The target was a TonB family protein from Hyphomicrobiales.

Target sequence: MSGPASSAAIKFQQSLLRHVSRYQRYPNAARAMHLEGTVVTQFAMARDGTLLGVWVRTSSGQLLLDKAAIETVRRAQPLPPIPPELPDRLNIHLELEF

Starting binder sequence: HKVKIKSLTKATEKALKEALNNMKKQYFAVAKFLPGDEGKKFEALLKKAKDPEEVEKAFEKFLDELDEAGEKDFEKALEKKFSKFIKRFQ

This is the structural model for those sequences.
């Protein structure tokens, strides 16, 4: 990293990841059926931490896990504010492993 | 239980509108494989959605309104058709 924007992006990325991770839950129904998989969600957010939308980019092949991934991002609201060095709206691809 | 950020980029209005349109296309395609009025009900909810979040909420509401038989038929149709779409996104 050679500039403030690059450092801010790394720091924000770590903060966002730490924040969202707190809300991941493995659904009881999925646990009972021993379902495992990886979901890639895509979400957009505004500077004030507002979630503009979240959806599945890459399905795990299991609707239960896909829904759990979407709900993780929704429950994590409000998201950490985007620092001024970064764009006022961000597009994030978030991988969740169950 | 692991979470990773794979990409963090500037979100443009164009990119968000493209995501919305792509989501609608995928869900409209799935809806056409449902028998009876279920597909049409889902399409009606999808048409009202104005952003990607509303599309996802429409899907959740649709799933909540299906009876047991309809849910099983929908999951089978989704598995067949969505598997093809999933390959496209991977």
């Amino acid at each position: 990293m050679s500039g403030p924007a690059s450092s801010a992006a790394i720091k924000f990325q770590q903060s966002l990841l730490r924040h969202v991770s707190r809300y991941q839950r493995y659904p009881n129904a999925a646990r009972a059926m021993h379902l495992e998989g990886t979901v890639v969600t895509q979400f957009a957010m505004a500077r004030d931490g507002t979630l503009l939308g979240v959806w599945v980019r890459t399905s795990s092949g299991q609707l239960l896990l896909d829904k759990a991934a979407i709900e993780t991002v929704r429950r994590a609201q409000p998201l950490p504010p985007i620092p001024p060095e970064l764009p006022d709206r961000l597009n994030i691809h978030l991988e969740l492993e169950f | 239980h692991k979470v990773k950020i794979k990409s963090l980029t500037k979100a443009t209005e164009k990119a968000l509108k493209e995501a919305l349109n792509n989501m609608k296309k995928q869900y409209f395609a799935v809806a056409k494989f449902l028998p009876g009025d279920e597909g049409k009900k889902f399409e009606a909810l999808l048409k009202k959605a104005k952003d990607p979040e509303e599309v996802e909420k429409a899907f959740e509401k649709f799933l909540d309104e299906l009876d047991e038989a309809g849910e099983k038929d929908f999951e089978k149709a989704l598995e067949k058709k969505f598997s093809k779409f999933i390959k496209r996104f991977q």

Every structure and binding effect described here was computed rather than measured.

## Step 1: V3L

We began with V3L in the binder's first strand, where valine lay against the target's L17, S21, Q24, L94 and L96. The design ranked better and became the reference. Leucine traded L17 for V20 and kept the rest, so its extra length may have suited this largely hydrophobic patch.

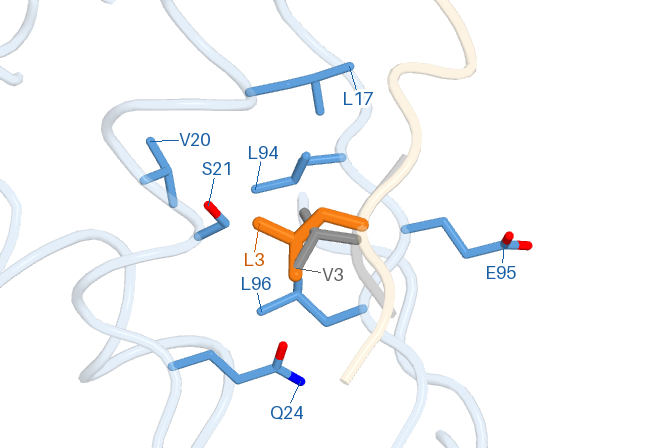
V3L beside the target's V20, L94 and L96, with the old side chain gray, the new one orange and target residues blue. Throughout, dashed lines are the polar contacts of just the one model drawn; a bond that most other predictions lack is treated as absent in the text.

## Step 2: E53F

In the binder's third helix, E53F replaced a glutamate touching the target's G53. Predicted affinity fell, and the substitution was dropped. Phenylalanine met the target's L52 instead, while binder E56 lost its contact with target W55 and its hydrogen bond to the target's V56 backbone. The bulky ring probably disturbed that neighbor's fit.

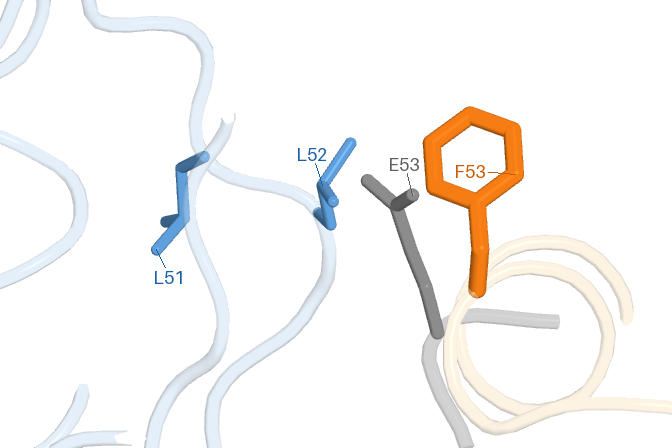
E53F near the target's L51 and L52, with the old binder overlaid on the new pose.

## Step 3: E56R

Next came E56R, at that glutamate, which rested against the target's W55 and I70 and bonded to the V56 backbone. This ranked worse, so the reference stood. Arginine bonded to the target's V54 backbone instead, left W55 and approached R74, where two positive charges likely repelled each other.

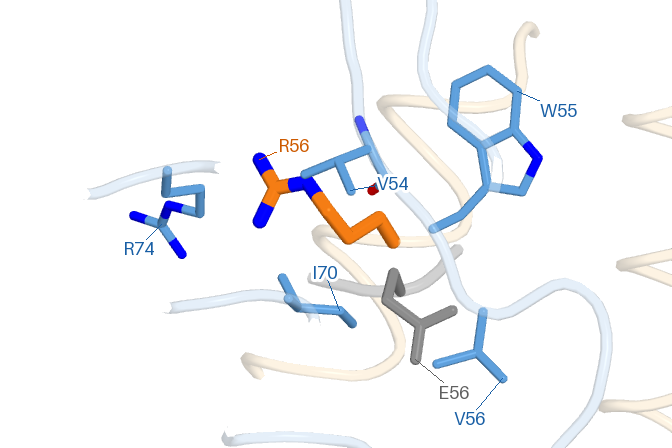
E56R among the target's V54, W55, V56, I70 and R74.

## Step 4: E56Q

E56Q gave the same glutamate, beside the target's W55, V56 and I70, a neutral amide. Predicted affinity rose, making this the reference. Glutamine preserved those contacts, hydrogen bond included, and binder E79 gained a hydrogen bond to target Q62. An uncharged group may have been easier to bury against tryptophan and isoleucine.

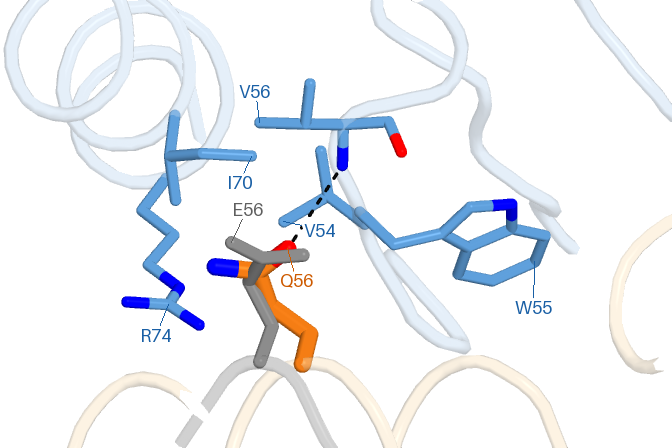
E56Q with the target's W55, V56 and I70.

## Step 5: Q56L

Q56L then exchanged that glutamine, which touched the target's W55 and I70 and bonded to V56, for a hydrocarbon side chain. The design ranked far worse, and glutamine stayed. Leucine reached the target's V54 and I70, but lost W55 and could not make the hydrogen bond. Both disfavored residues here lacked the W55 and V56 contacts, suggesting that this pair mattered more than hydrophobicity alone.

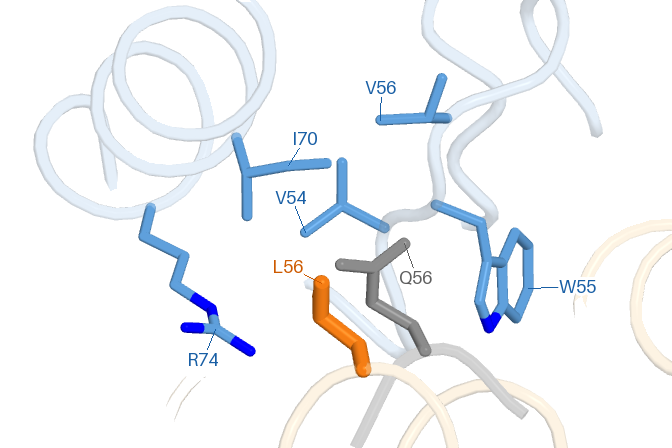
Q56L near the target's V54, W55, V56 and I70.

## Step 6: K2R and E75Q

This step combined K2R and E75Q. The binder's K2 paired backbone to backbone with target E97; E75, in the fourth helix, touched target L63 and hydrogen-bonded to its backbone. Together they ranked better, and both entered the reference. Arginine kept the pairing, while glutamine bonded to the target's Q62 and the backbones of G61 and L63. An amide can donate as well as accept hydrogen bonds, which plausibly suited this site, though neither substitution was tried alone.

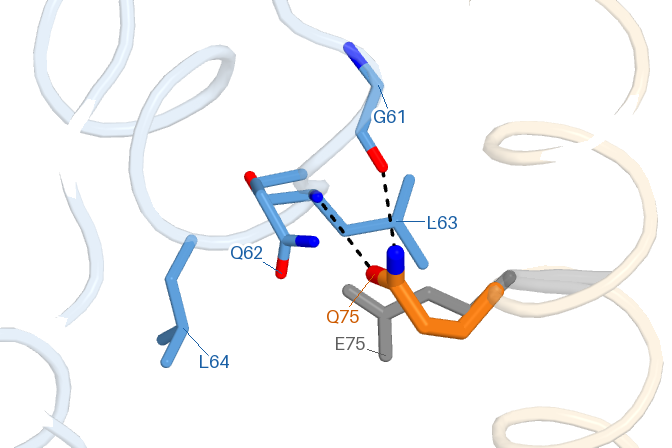
E75Q beside the target's G61, Q62 and L63.

## Step 7: L78Y and I86S

With L78Y and I86S, we changed a fourth-helix leucine lying against the target's G61, Q62 and L63, and a loop isoleucine that had no lasting target contact in the reference. The ranking hardly moved, and neither was kept. Tyrosine hydrogen-bonded to the target's S59 and D66, while serine stayed clear. Binder N22 lost its bond to the target's R57 backbone, perhaps offsetting the gains.

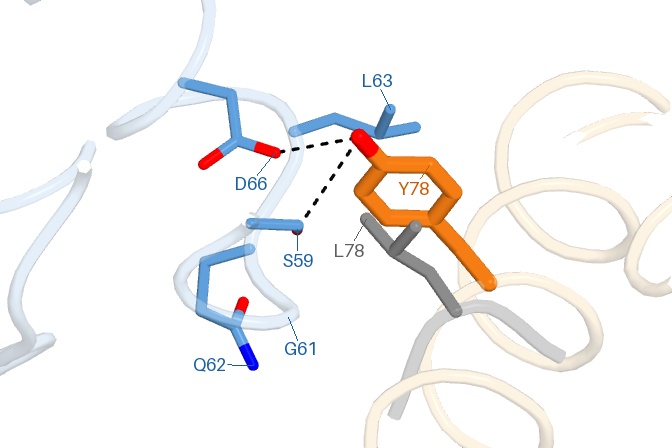
L78Y among the target's S59, G61, L63 and D66.

## Step 8: K10W

At the end of the binder's first strand, K10W replaced a lysine resting on the target's P87. Predicted affinity was lower, so lysine remained. Tryptophan touched the target's M1 as well as P87, but binder S7 lost its packing against target H93, and binder E18 its salt bridge to target R57. Accommodating the ring may have unsettled the wider interface.

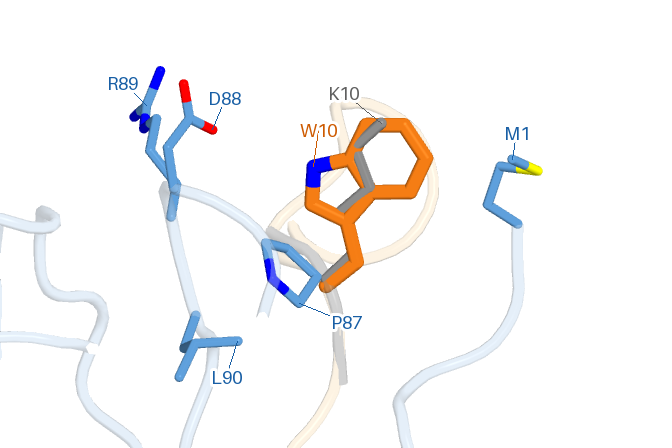
K10W near the target's M1 and P87.

## Step 9: K57R

K57R altered a third-helix lysine that made no persistent contact with the target. It ranked about the same and was set aside. Arginine came near the target's R74, a like charge, apparently at little cost.

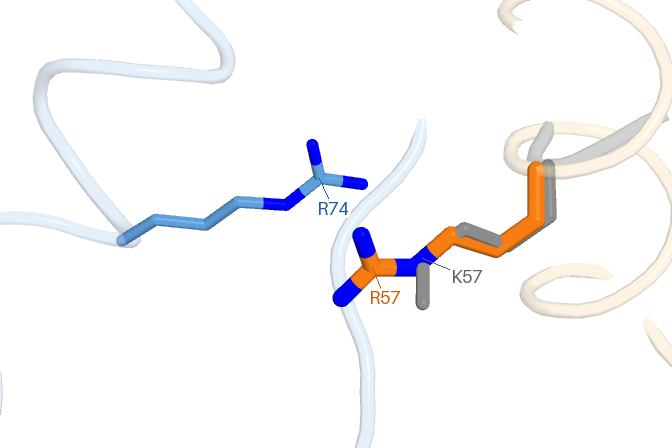
K57R and the target's R74.

## Step 10: L3V and F85I

Here L3V reversed the first substitution, at the leucine touching the target's V20, S21, Q24, L94 and L96, while F85I changed a loop residue with no regular target contact. Predicted affinity was essentially unchanged, as was the reference. Valine again touched target L17 rather than V20, and isoleucine found no partner. Leucine's earlier advantage may have depended on context, or F85I may have masked its loss.

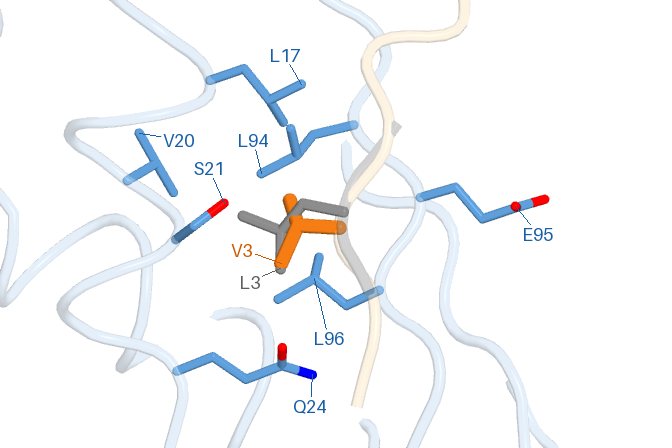
L3V with the target's L17, V20, L94 and L96.

## Step 11: L3V and E18K

L3V, in that same patch, was now paired with E18K, at a first-helix glutamate forming a salt bridge with the target's R57. The pair ranked level with the reference and was not adopted. Valine behaved as before, lysine lost the bridge, and binder N22 lost its bond to the R57 backbone. Those polar links thus seemed dispensable in this combination.

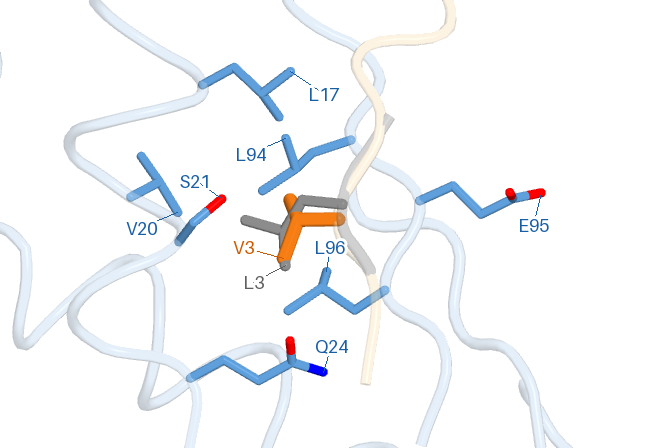
L3V amid the target's L17, V20, S21 and Q24.

## Step 12: I5D

I5D changed a first-strand isoleucine nestled among the target's Q13, L16, L17 and I92. Predicted affinity dropped sharply, and the substitution was discarded. Aspartate held no consistent contact, the binder shifted, and its R2 lost backbone pairing with target E97. Burying a charge among these mostly hydrophobic residues was probably too costly.

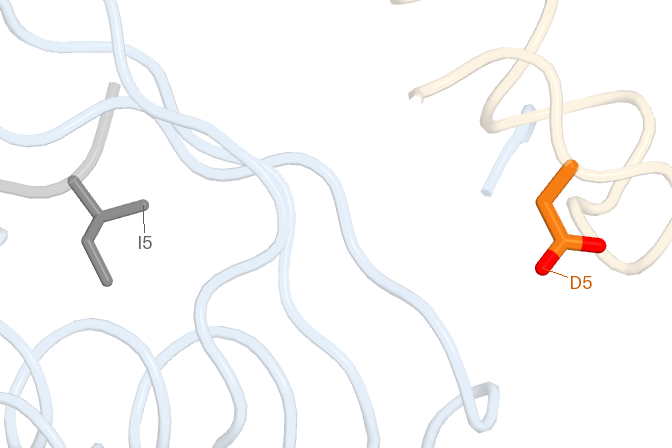
I5D, with the old binder overlaid on the new pose and no target residue near enough to draw.

## Step 13: I5Y and L8W

I5Y and L8W enlarged two strand residues: the isoleucine against the target's Q13, L16, L17 and I92, and a leucine against its F12, Q13, L90 and I92. This design ranked much worse, leaving the reference in place. Tyrosine lost L16; tryptophan kept only L90, reaching instead toward the target's G3, P4, L86 and P87. The rings were likely too large for the groove, although their separate effects were unknown.

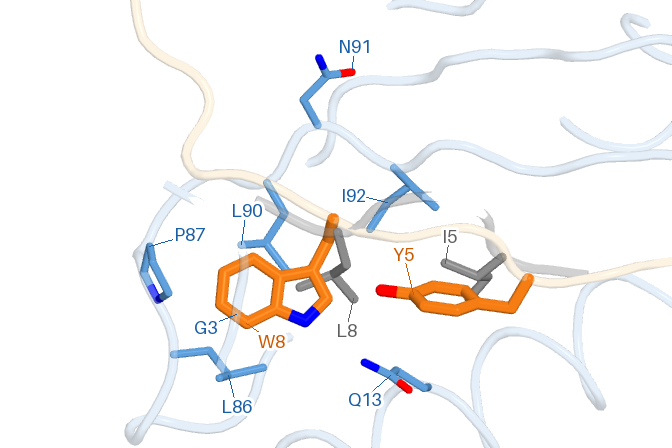
I5Y and L8W near the target's Q13, P87, L90 and I92.

## Step 14: K4R

K4R changed a strand lysine whose backbone paired with the target's E95. The ranking held steady, and lysine was retained. Arginine kept the pairing and added a salt bridge to E95, which may have offered little because binder K6 already bridged that glutamate.

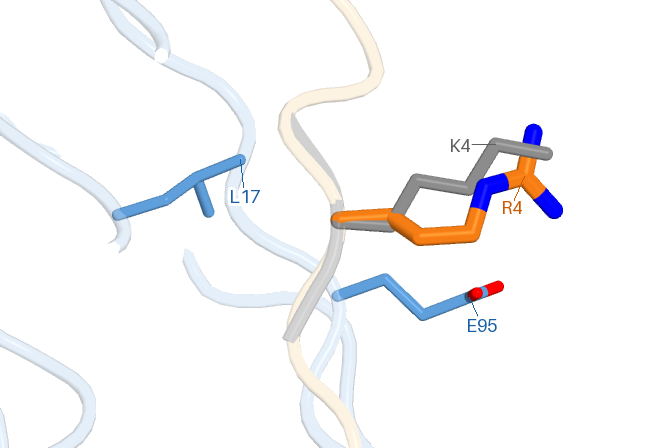
K4R beside the target's L17 and E95.

## Step 15: I5L and A11N

I5L revisited the isoleucine against the target's Q13, L16, L17 and I92. Its partner, A11N, changed a loop alanine touching the target's R89, L90 and N91 and pairing with the R89 backbone. Predicted affinity stayed similar, and neither was carried forward. Leucine lost L16 but presumably supplied comparable hydrophobic bulk. Asparagine gained a hydrogen bond to target N91 while binder T9 lost one, possibly an even exchange.

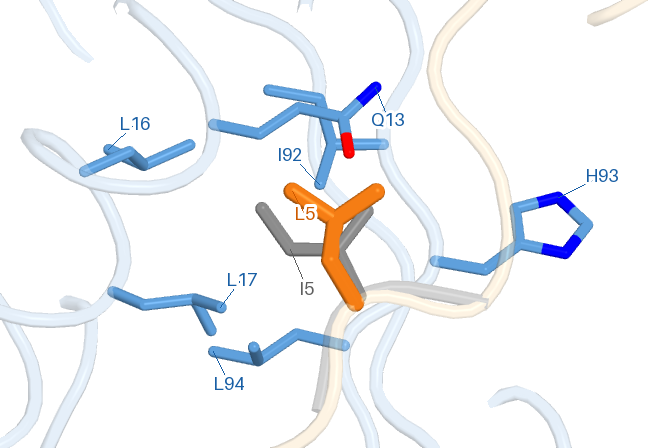
I5L among the target's Q13, L16, L17 and I92.

## Step 16: H1N

H1N replaced the binder's N-terminal histidine, which touched the target's Q24. It made no appreciable difference to the ranking, and histidine stayed. Asparagine also touched Q24, suggesting that either polar residue served.

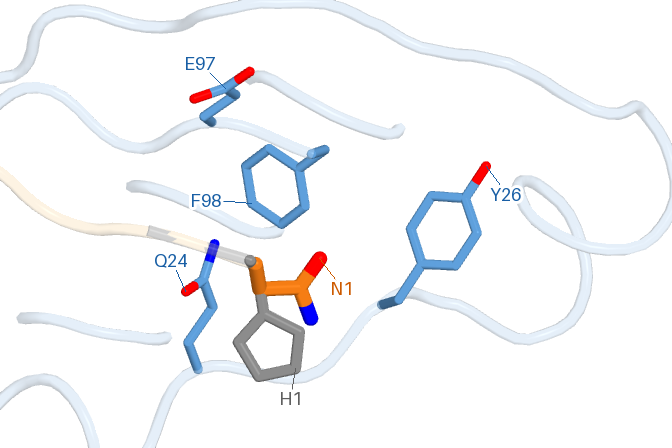
H1N near the target's Q24, Y26, E97 and F98.

## What the predictions favored

The best design was the reference from step 6, carrying K2R, V3L, E56Q and E75Q. It ranked far better than the start, with a confidently predicted interface.

Final binder sequence: HRLKIKSLTKATEKALKEALNNMKKQYFAVAKFLPGDEGKKFEALLKKAKDPEEVQKAFEKFLDELDEAGEKDFQKALEKKFSKFIKRFQ

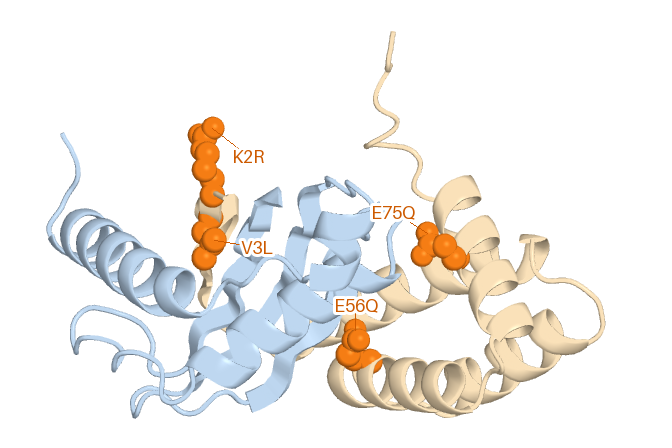
The final complex, with the target pale blue, the binder pale orange and side chains differing from the start as orange spheres.

The predictions favored a binder strand paired with the target's R89 to E97, with medium-sized aliphatic side chains at binder positions 3, 5 and 8 filling the groove between that target strand and the adjacent helix. Leucine served at 3, with valine possibly close behind, isoleucine or perhaps leucine at 5, and leucine at 8.

On the helical side, they favored glutamine at binder position 56, against the target's W55 and I70 and bonded to the V56 backbone. Glutamine at 75, bonding to the target's G61 to L63, was also favored, though only tested alongside K2R.

They disfavored aspartate at binder position 5, aromatic rings at 5 and 8 together, tryptophan at 10 and phenylalanine at 53. At 56, the residues to avoid were arginine, which approached the target's R74, and leucine, which could not hydrogen-bond to the target's backbone.